# Reading a minibinder interface on the regulator YhcF

The surface this binder covers is mostly helical, with adjoining loops, and mixes hydrophobic side chains with polar and charged ones. It belongs to YhcF, a GntR-family DNA-binding transcriptional regulator from Bacteroidota, and the sequence used may be a single domain of that protein.

Target sequence: MEFKDKQSIYLQIADYICEQILLGKWPPNERIPSVRDLGGMLEVNPNTIMRTYDFLQNKEIIFNKRGIGYSVSEDAQQRILLYKKERFLESELPEVFKTLYLLNITMDEVETLYKQFVVDTFPLNN

The starting design is a 66-residue minibinder with three helices: PLSPSERFRRASKVILALARLAGASDEEYDALHIRLLRITFRLLRADYGLTPEQEDQADDIEEAEQ

Here is the predicted structure of the unmutated complex.
């Protein structure tokens, strides 16, 4: 039985970078480590770092300045949330839908449960 | 059954979460995180029998399985 629980090295590095940005360790518009420096820090091939940076640039989380290197985008935190949402919708949600379908759980039931979950879990939003 | 790299990657997430809850400093947390990633990547390369120079081959294999 095979499960979709594998994650590529470049995606794991992407997640590390996103975490540094979300924690504020790498602020907007500031440089991030060079390909060479990050490859040395993580002990990975520079090509893997370049693949990671290309991926994050395509998601607009980082950007390249000619002659300077890569920097954190101004709206990187919003872009990271979009990336994480996209990954959830593509990778995890289909398995949830399959389970709901097989168990005959309706979307009305899901909505009711979700609304109650929010009320029970986040009471400070009253 | 999970590969050694996948088992270690999952364990690493738990270890990092516990470090945050225990109040590890930002420096302690980041150093731990980098060390765990290095081990995970070494194990993943070993799972495919690859050198560091060949590690992008492992990523290509993982993407092809999607």
């Amino acid at each position: 039985m095979e499960f979709k629980d594998k994650q590529s090295i470049y995606l794991q590095i992407a997640d590390y970078i996103c975490e540094q940005i979300l924690l504020g360790k790498w602020p907007p518009n500031e440089r991030i480590p060079s390909v060479r420096d990050l490859g040395g820090m993580l002990e990975v091939n520079p090509n893997t770092i370049m693949r990671t940076y290309d991926f994050l640039q395509n998601k607009e989380i980082i950007f390249n300045k000619r002659g300077i290197g890569y920097s954190v985008s101004e709206d990187a935190q919003q872009r990271i949330l979009l990336y994480k949402k996209e990954r959830f919708l593509e990778s995890e949600l289909p398995e949830v839908f399959k389970t709901l379908y097989l168990l005959n759980i309706t979307m009305d039931e899901v909505e009711t449960l979700y609304k109650q979950f929010v009320v029970d879990t986040f009471p400070l939003n009253n | 059954p999970l590969s050694p790299s996948e088992r270690f990657r999952r364990a690493s997430k738990v270890i990092l979460a516990l470090a945050r809850l225990a109040g590890a400093s930002d420096e302690e947390y980041d150093a731990l995180h980098i060390r765990l990633l290095r081990i995970t990547f070494r194990l993943l390369r070993a799972d495919y029998g690859l050198t560091p120079e060949q590690e992008d081959q492992a990523d290509d294999i993982e993407e092809a399985e999607q």

Each trial makes one substitution in the binder and compares the result with the incumbent, the best design so far. Every structure and every effect on binding here is a computer prediction, not a measurement.

## Trial 1: P52S

The binder's Pro52, in the loop before helix 3, only grazes the target's Asn45. With serine in its place, computed binding is essentially unchanged, and the starting design remains the incumbent.

Ser52 is just as loosely associated with Asn45. Elsewhere, the binder's Arg42 gains a salt bridge to the target's Glu43, while its Glu6 loses contact with the target's Lys6. Proline's rigid ring appears dispensable, but a small polar replacement adds little.

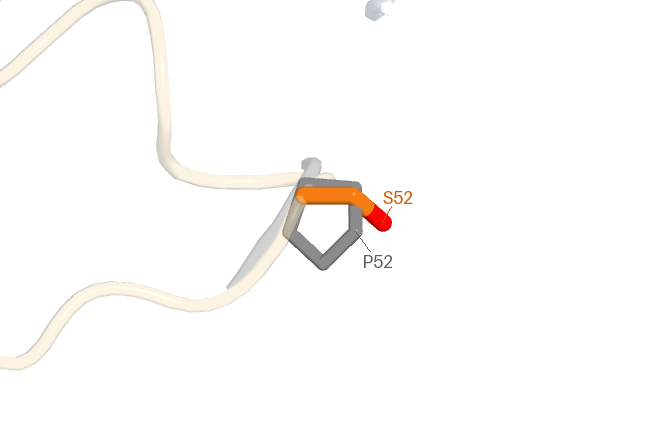
P52S in close-up, with the old side chain gray and the new one orange; target residues, blue in the close-ups, are too distant to appear here. Dashes in these pictures mark polar contacts in a single prediction; the text goes by what most predictions agree on, which may be fewer bonds.

## Trial 2: E6D

In helix 1, the binder's Glu6 rests against the target's Asp5 and Lys6 and hydrogen-bonds to the backbone of Gln7. Shortening it to aspartate is predicted to be tolerated, without displacing the incumbent.

Asp6 keeps only the Lys6 contact, while the binder's Arg9 gains a salt bridge to the target's Asp5. The lost contacts may be minor, or the new bridge may offset them.

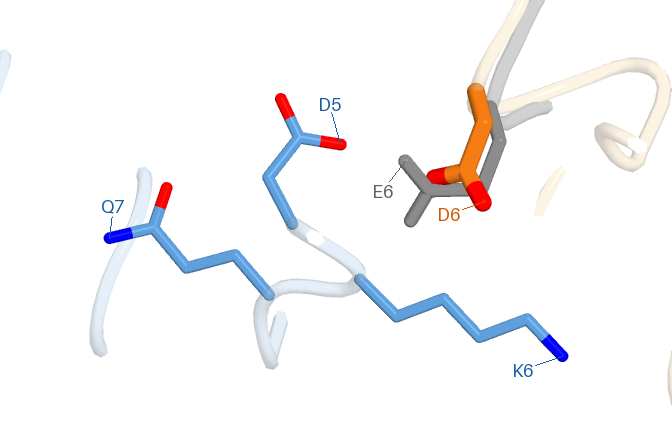
E6D beside the target's Asp5, Lys6 and Gln7.

## Trial 3: R9L

The binder's Arg9, also in helix 1, hydrogen-bonds to the target's Gln7 and lies against Gln12. The leucine variant scores below the incumbent and is dropped.

Leu9 hardly reaches Gln12 and cannot make a side-chain hydrogen bond. These glutamines probably suit a long partner with a polar tip better than a short, greasy one.

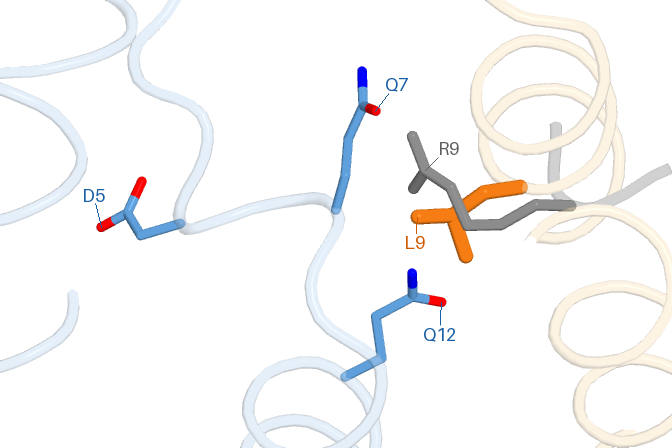
R9L with the target's Asp5, Gln7 and Gln12.

## Trial 4: R20K

Farther along helix 1, the binder's Arg20 brushes the target's Leu23. Exchanging it for lysine leaves computed binding about level, so the incumbent stays.

Lys20 has no persistent target contact, and the binder's Glu6 again slips off the target's Lys6. The charge is preserved, and so marginal a contact with Leu23 probably contributes little.

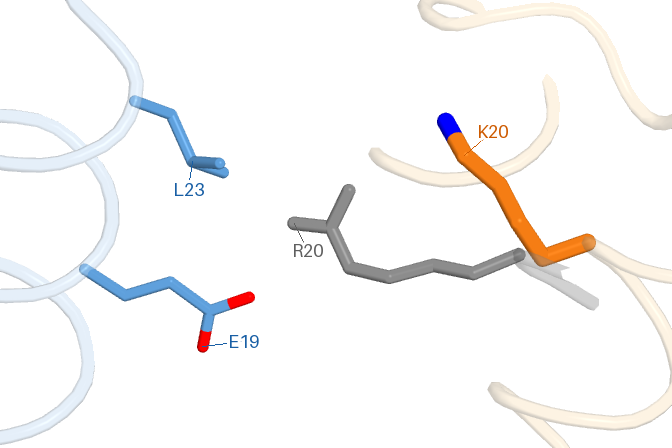
R20K near the target's Glu19 and Leu23.

## Trial 5: A31R

Ala31, in the binder's helix 2, makes no lasting contact with the target. An arginine here scores about the same as the incumbent and is not retained.

Despite its length and charge, Arg31 finds no partner either, which suggests that this position lies outside the interface.

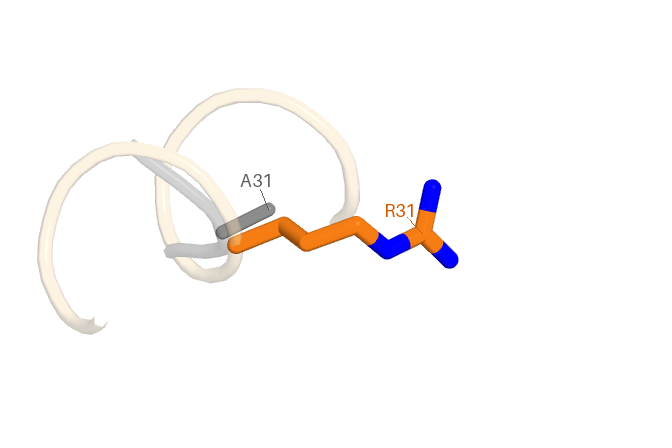
A31R, with no target residue near enough to draw.

## Trial 6: P52I

The binder's loop residue Pro52, still only skimming the target's Asn45, now becomes isoleucine. Computed binding goes up, and this variant becomes the incumbent.

Ile52 nestles against the target's Val44 and Asn45, and its backbone hydrogen-bonds to Asn45. The binder's Glu55 also gains contact with the target's Ile9, although Glu6 loses the target's Lys6. Since serine brought no such benefit, removing proline is not enough. The likely advantage is a branched hydrophobic side chain that covers Val44 and settles the loop.

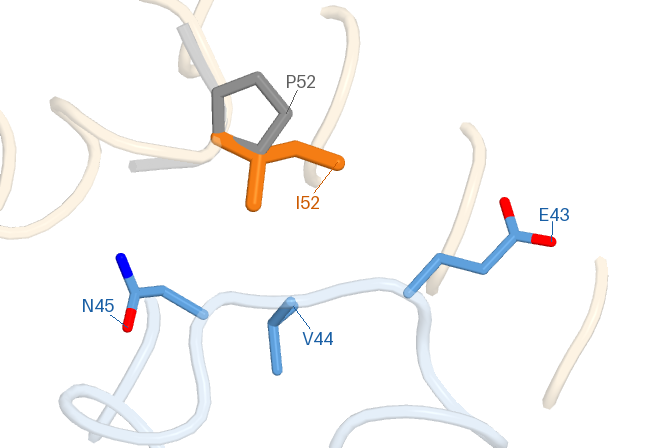
P52I alongside the target's Glu43, Val44 and Asn45.

## Trial 7: F41K

From helix 2, the binder's Phe41 presses into a patch formed by the target's Ile9, Gln12, Ile13 and Val44. Lysine is predicted to be severely damaging, and the incumbent is kept.

The variant has no reliably predicted binding arrangement, so its contacts cannot be read. Plausibly, it loses the ring's broad hydrophobic face and brings a charge into a largely nonpolar site.

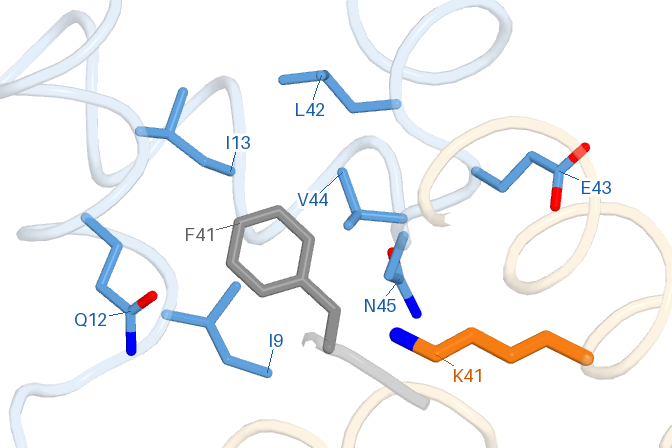
F41K laid onto the earlier design's pose, among the target's Ile9, Gln12, Ile13, Leu42, Val44 and neighbors.

## Trial 8: E55Q

The binder's Glu55, in helix 3, touches the target's Ile9, Val44 and Asn45, and hydrogen-bonds to Thr48 and the Asn45 backbone. With glutamine, computed binding goes down sharply, and the substitution is discarded.

Gln55 retains only the Ile9 contact. The binder's Ile52 loses its hydrogen bond to Asn45, and its Asp59 no longer packs against Ile9. A new bond from the binder's Asp56 to Thr48 does not make up for this. Glutamine has almost the same shape, so the likely requirement is the charged carboxylate, which accepts hydrogen bonds through both oxygens.

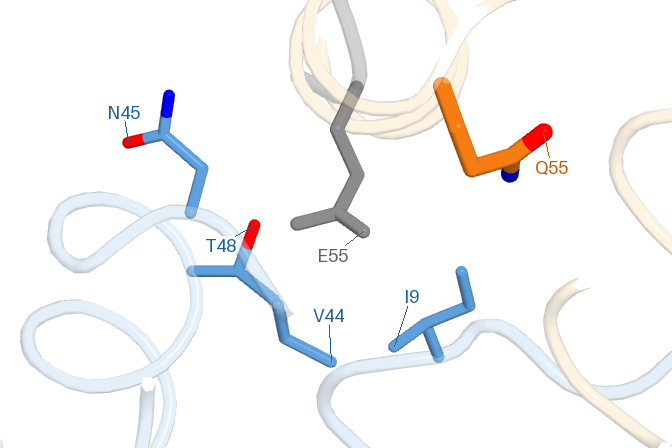
E55Q with the target's Ile9, Val44, Asn45 and Thr48.

## Trial 9: E53K

Glu53, in the binder's loop before helix 3, has only a glancing contact with the target's Asn45. Reversing its charge with lysine is predicted to be neutral, leaving the incumbent in place.

Lys53 hydrogen-bonds to Asn45 through its backbone, while the binder's Asp59 loses its contacts with the target's Ser8 and Ile9. Gain and loss may cancel, and the charge itself seems to matter little.

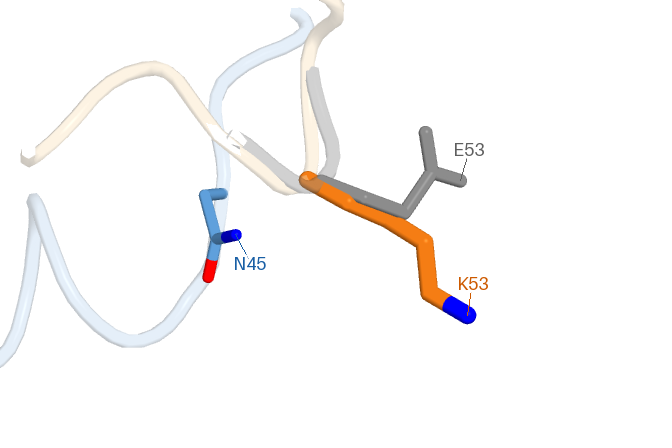
E53K next to the target's Asn45.

## Trial 10: L44F

The binder's Leu44, in helix 2, leans on the target's Ile9. The phenylalanine variant scores far below the incumbent and is set aside.

No trustworthy arrangement of the complex emerges, so contacts offer no explanation. One possibility is that a wide, rigid ring cannot fit beside Ile9, however suitable its hydrophobicity looks.

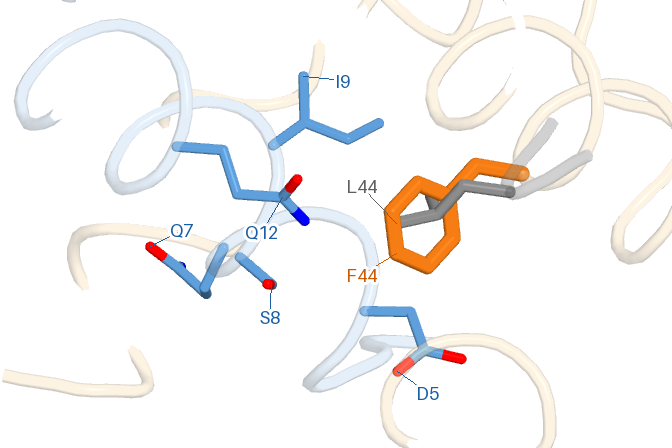
L44F with the target's Asp5, Gln7, Ser8, Ile9 and Gln12.

## Trial 11: E62T

In helix 3, the binder's Glu62 lies against the target's Lys6. Threonine is predicted to be advantageous and joins Ile52 in the new incumbent.

Thr62 touches the target's Gln7 and Ser8 as well as Lys6, and the binder's Gln66 gains a hydrogen bond to the Lys6 backbone. Removing an acid near a lysine might look costly, but Glu62 was not making a salt bridge. A compact side chain may let the helix end sit more snugly against this target loop.

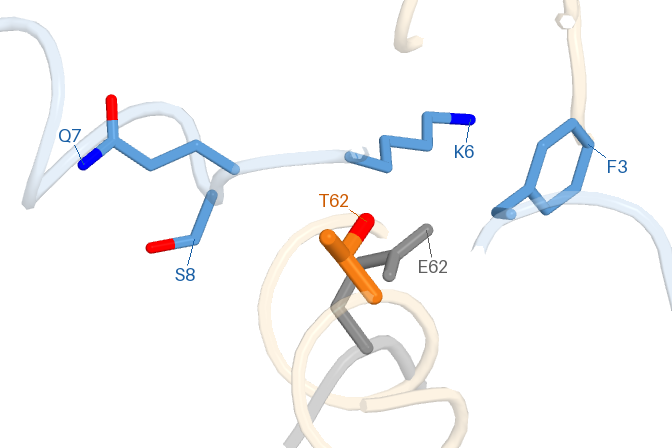
E62T beside the target's Phe3, Lys6, Gln7 and Ser8.

## Trial 12: F41M

The binder's Phe41, seated against the target's Ile9, Gln12, Ile13 and Val44, is now replaced by methionine. Computed binding drops steeply, and the incumbent stands.

As with lysine, the complex cannot be modelled with confidence. Methionine is uncharged and hydrophobic, so charge alone cannot explain both results. The patch probably needs the bulk and flat shape of the aromatic ring.

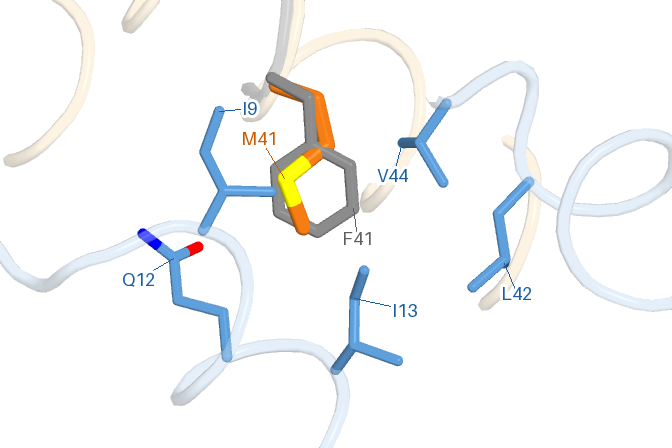
F41M among the target's Ile9, Gln12, Ile13, Leu42 and Val44.

## Trial 13: P1A

Pro1, at the binder's amino terminus, has no stable contact with the target. Alanine scores on a par with the incumbent, which is retained.

Ala1 is equally uninvolved, as one might expect of a chain end outside the interface.

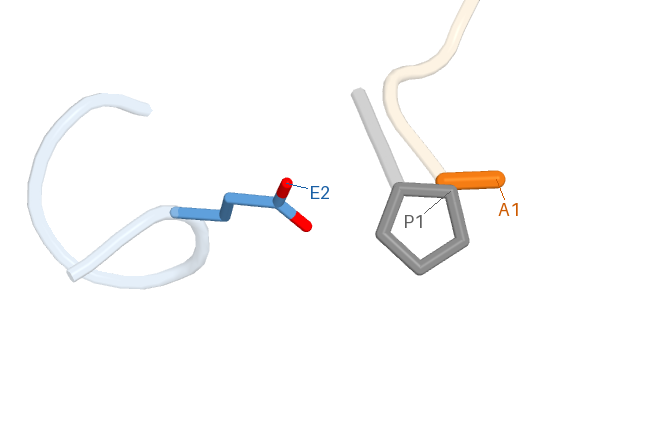
P1A near the target's Glu2.

## Trial 14: E63R

The binder's Glu63, in helix 3, packs against and hydrogen-bonds to the target's Tyr10, and forms a salt bridge with Arg51. Computed binding goes down with arginine, so the glutamate stays.

Arg63 loses those interactions and puts a positive charge close to Arg51. Trading attraction for repulsion is the likely cost. Unlike position 53, this site has a charged partner to satisfy.

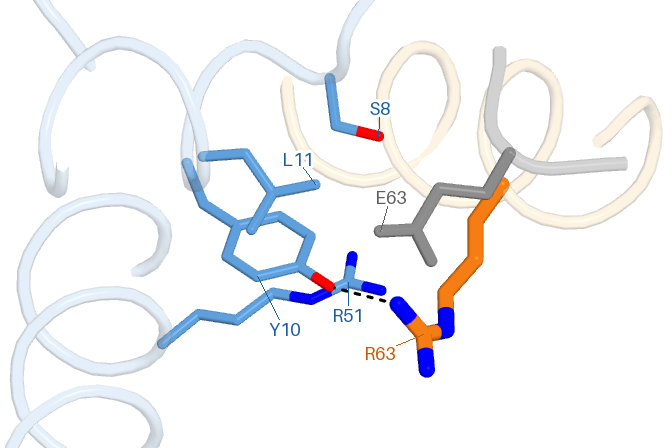
E63R with the target's Ser8, Tyr10, Leu11 and Arg51.

## Trial 15: I52E

The binder's Ile52 covers the target's Val44 and Asn45 and makes a backbone hydrogen bond to Asn45. Glutamate here is predicted to be damaging and is not adopted.

Glu52 only skirts the target's Glu43 and Asn45, and both the Val44 contact and the hydrogen bond disappear. Together with serine, this points to hydrophobic packing as isoleucine's contribution. The nearby Glu43 may also discourage an acid.

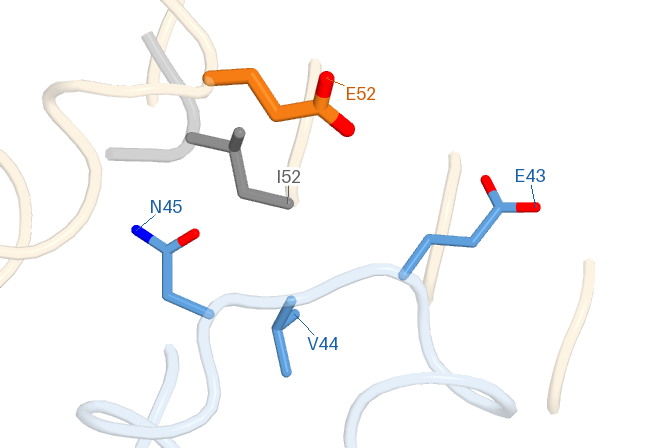
I52E alongside the target's Glu43, Val44 and Asn45.

## Trial 16: L44R

The binder's Leu44, resting on the target's Ile9, is changed to arginine. The variant scores above the incumbent and takes its place.

Arg44 keeps the Ile9 contact and adds a hydrogen bond to the backbone of the target's Gln7. The binder's Glu63 gains a hydrogen bond to the target's Ser8, while Thr62 lets go of Gln7 and Ser8. Arginine is large too, so size alone does not explain phenylalanine's result. A slender, flexible chain can probably run past Ile9 and deliver a polar tip to the backbone, which a ring cannot do.

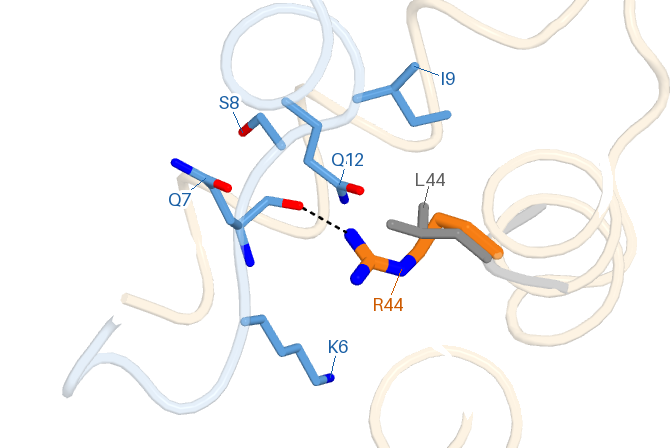
L44R with the target's Lys6, Gln7, Ser8, Ile9 and Gln12.

## The final design

The best design carries P52I, E62T and L44R. Its computed binding is far above that of the starting design, and its interface is predicted with confidence.

Final sequence: PLSPSERFRRASKVILALARLAGASDEEYDALHIRLLRITFRLRRADYGLTIEQEDQADDITEAEQ

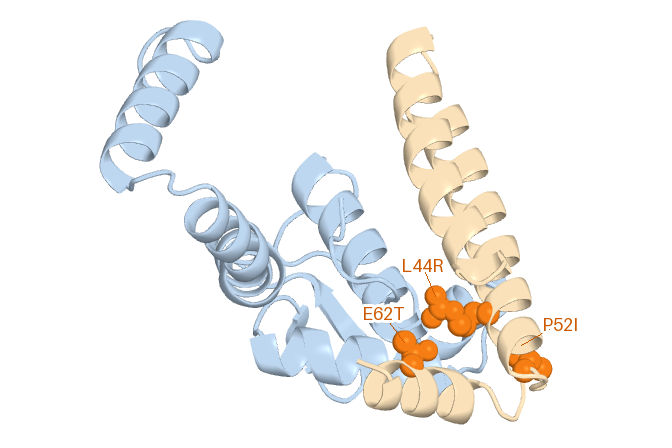
The whole final complex, with the target pale blue, the binder pale orange and the side chains that differ from the start as orange spheres.

## What this target wants from a binder

The predictions favor an aromatic ring at binder position 41, set against the target's Ile9, Gln12, Ile13 and Val44. Nearby, the binder's Ile34 and Leu37 cover the target's Tyr16 and Leu42, though neither was varied. Position 52 does best with a branched hydrophobic residue on the target's Val44, and position 44 with a flexible arginine that spans Ile9 and reaches the Gln7 backbone.

Along helix 3, the predictions favor a carboxylate at 55 for the target's Asn45 backbone and Thr48, and another at 63 for Tyr10 and Arg51. A compact threonine suits 62, beside the target's Lys6. In helix 1, arginine is preferred to leucine at 9, although its hydrogen bond to the target's Gln7 is absent from the final model.

The substitutions tried at binder positions 1, 6, 20, 31 and 53 make little predicted difference. The changes the predictions argue against are lysine or methionine at 41, phenylalanine at 44 and glutamine at 55 above all, followed by leucine at 9, glutamate at 52 and a positive charge at 63.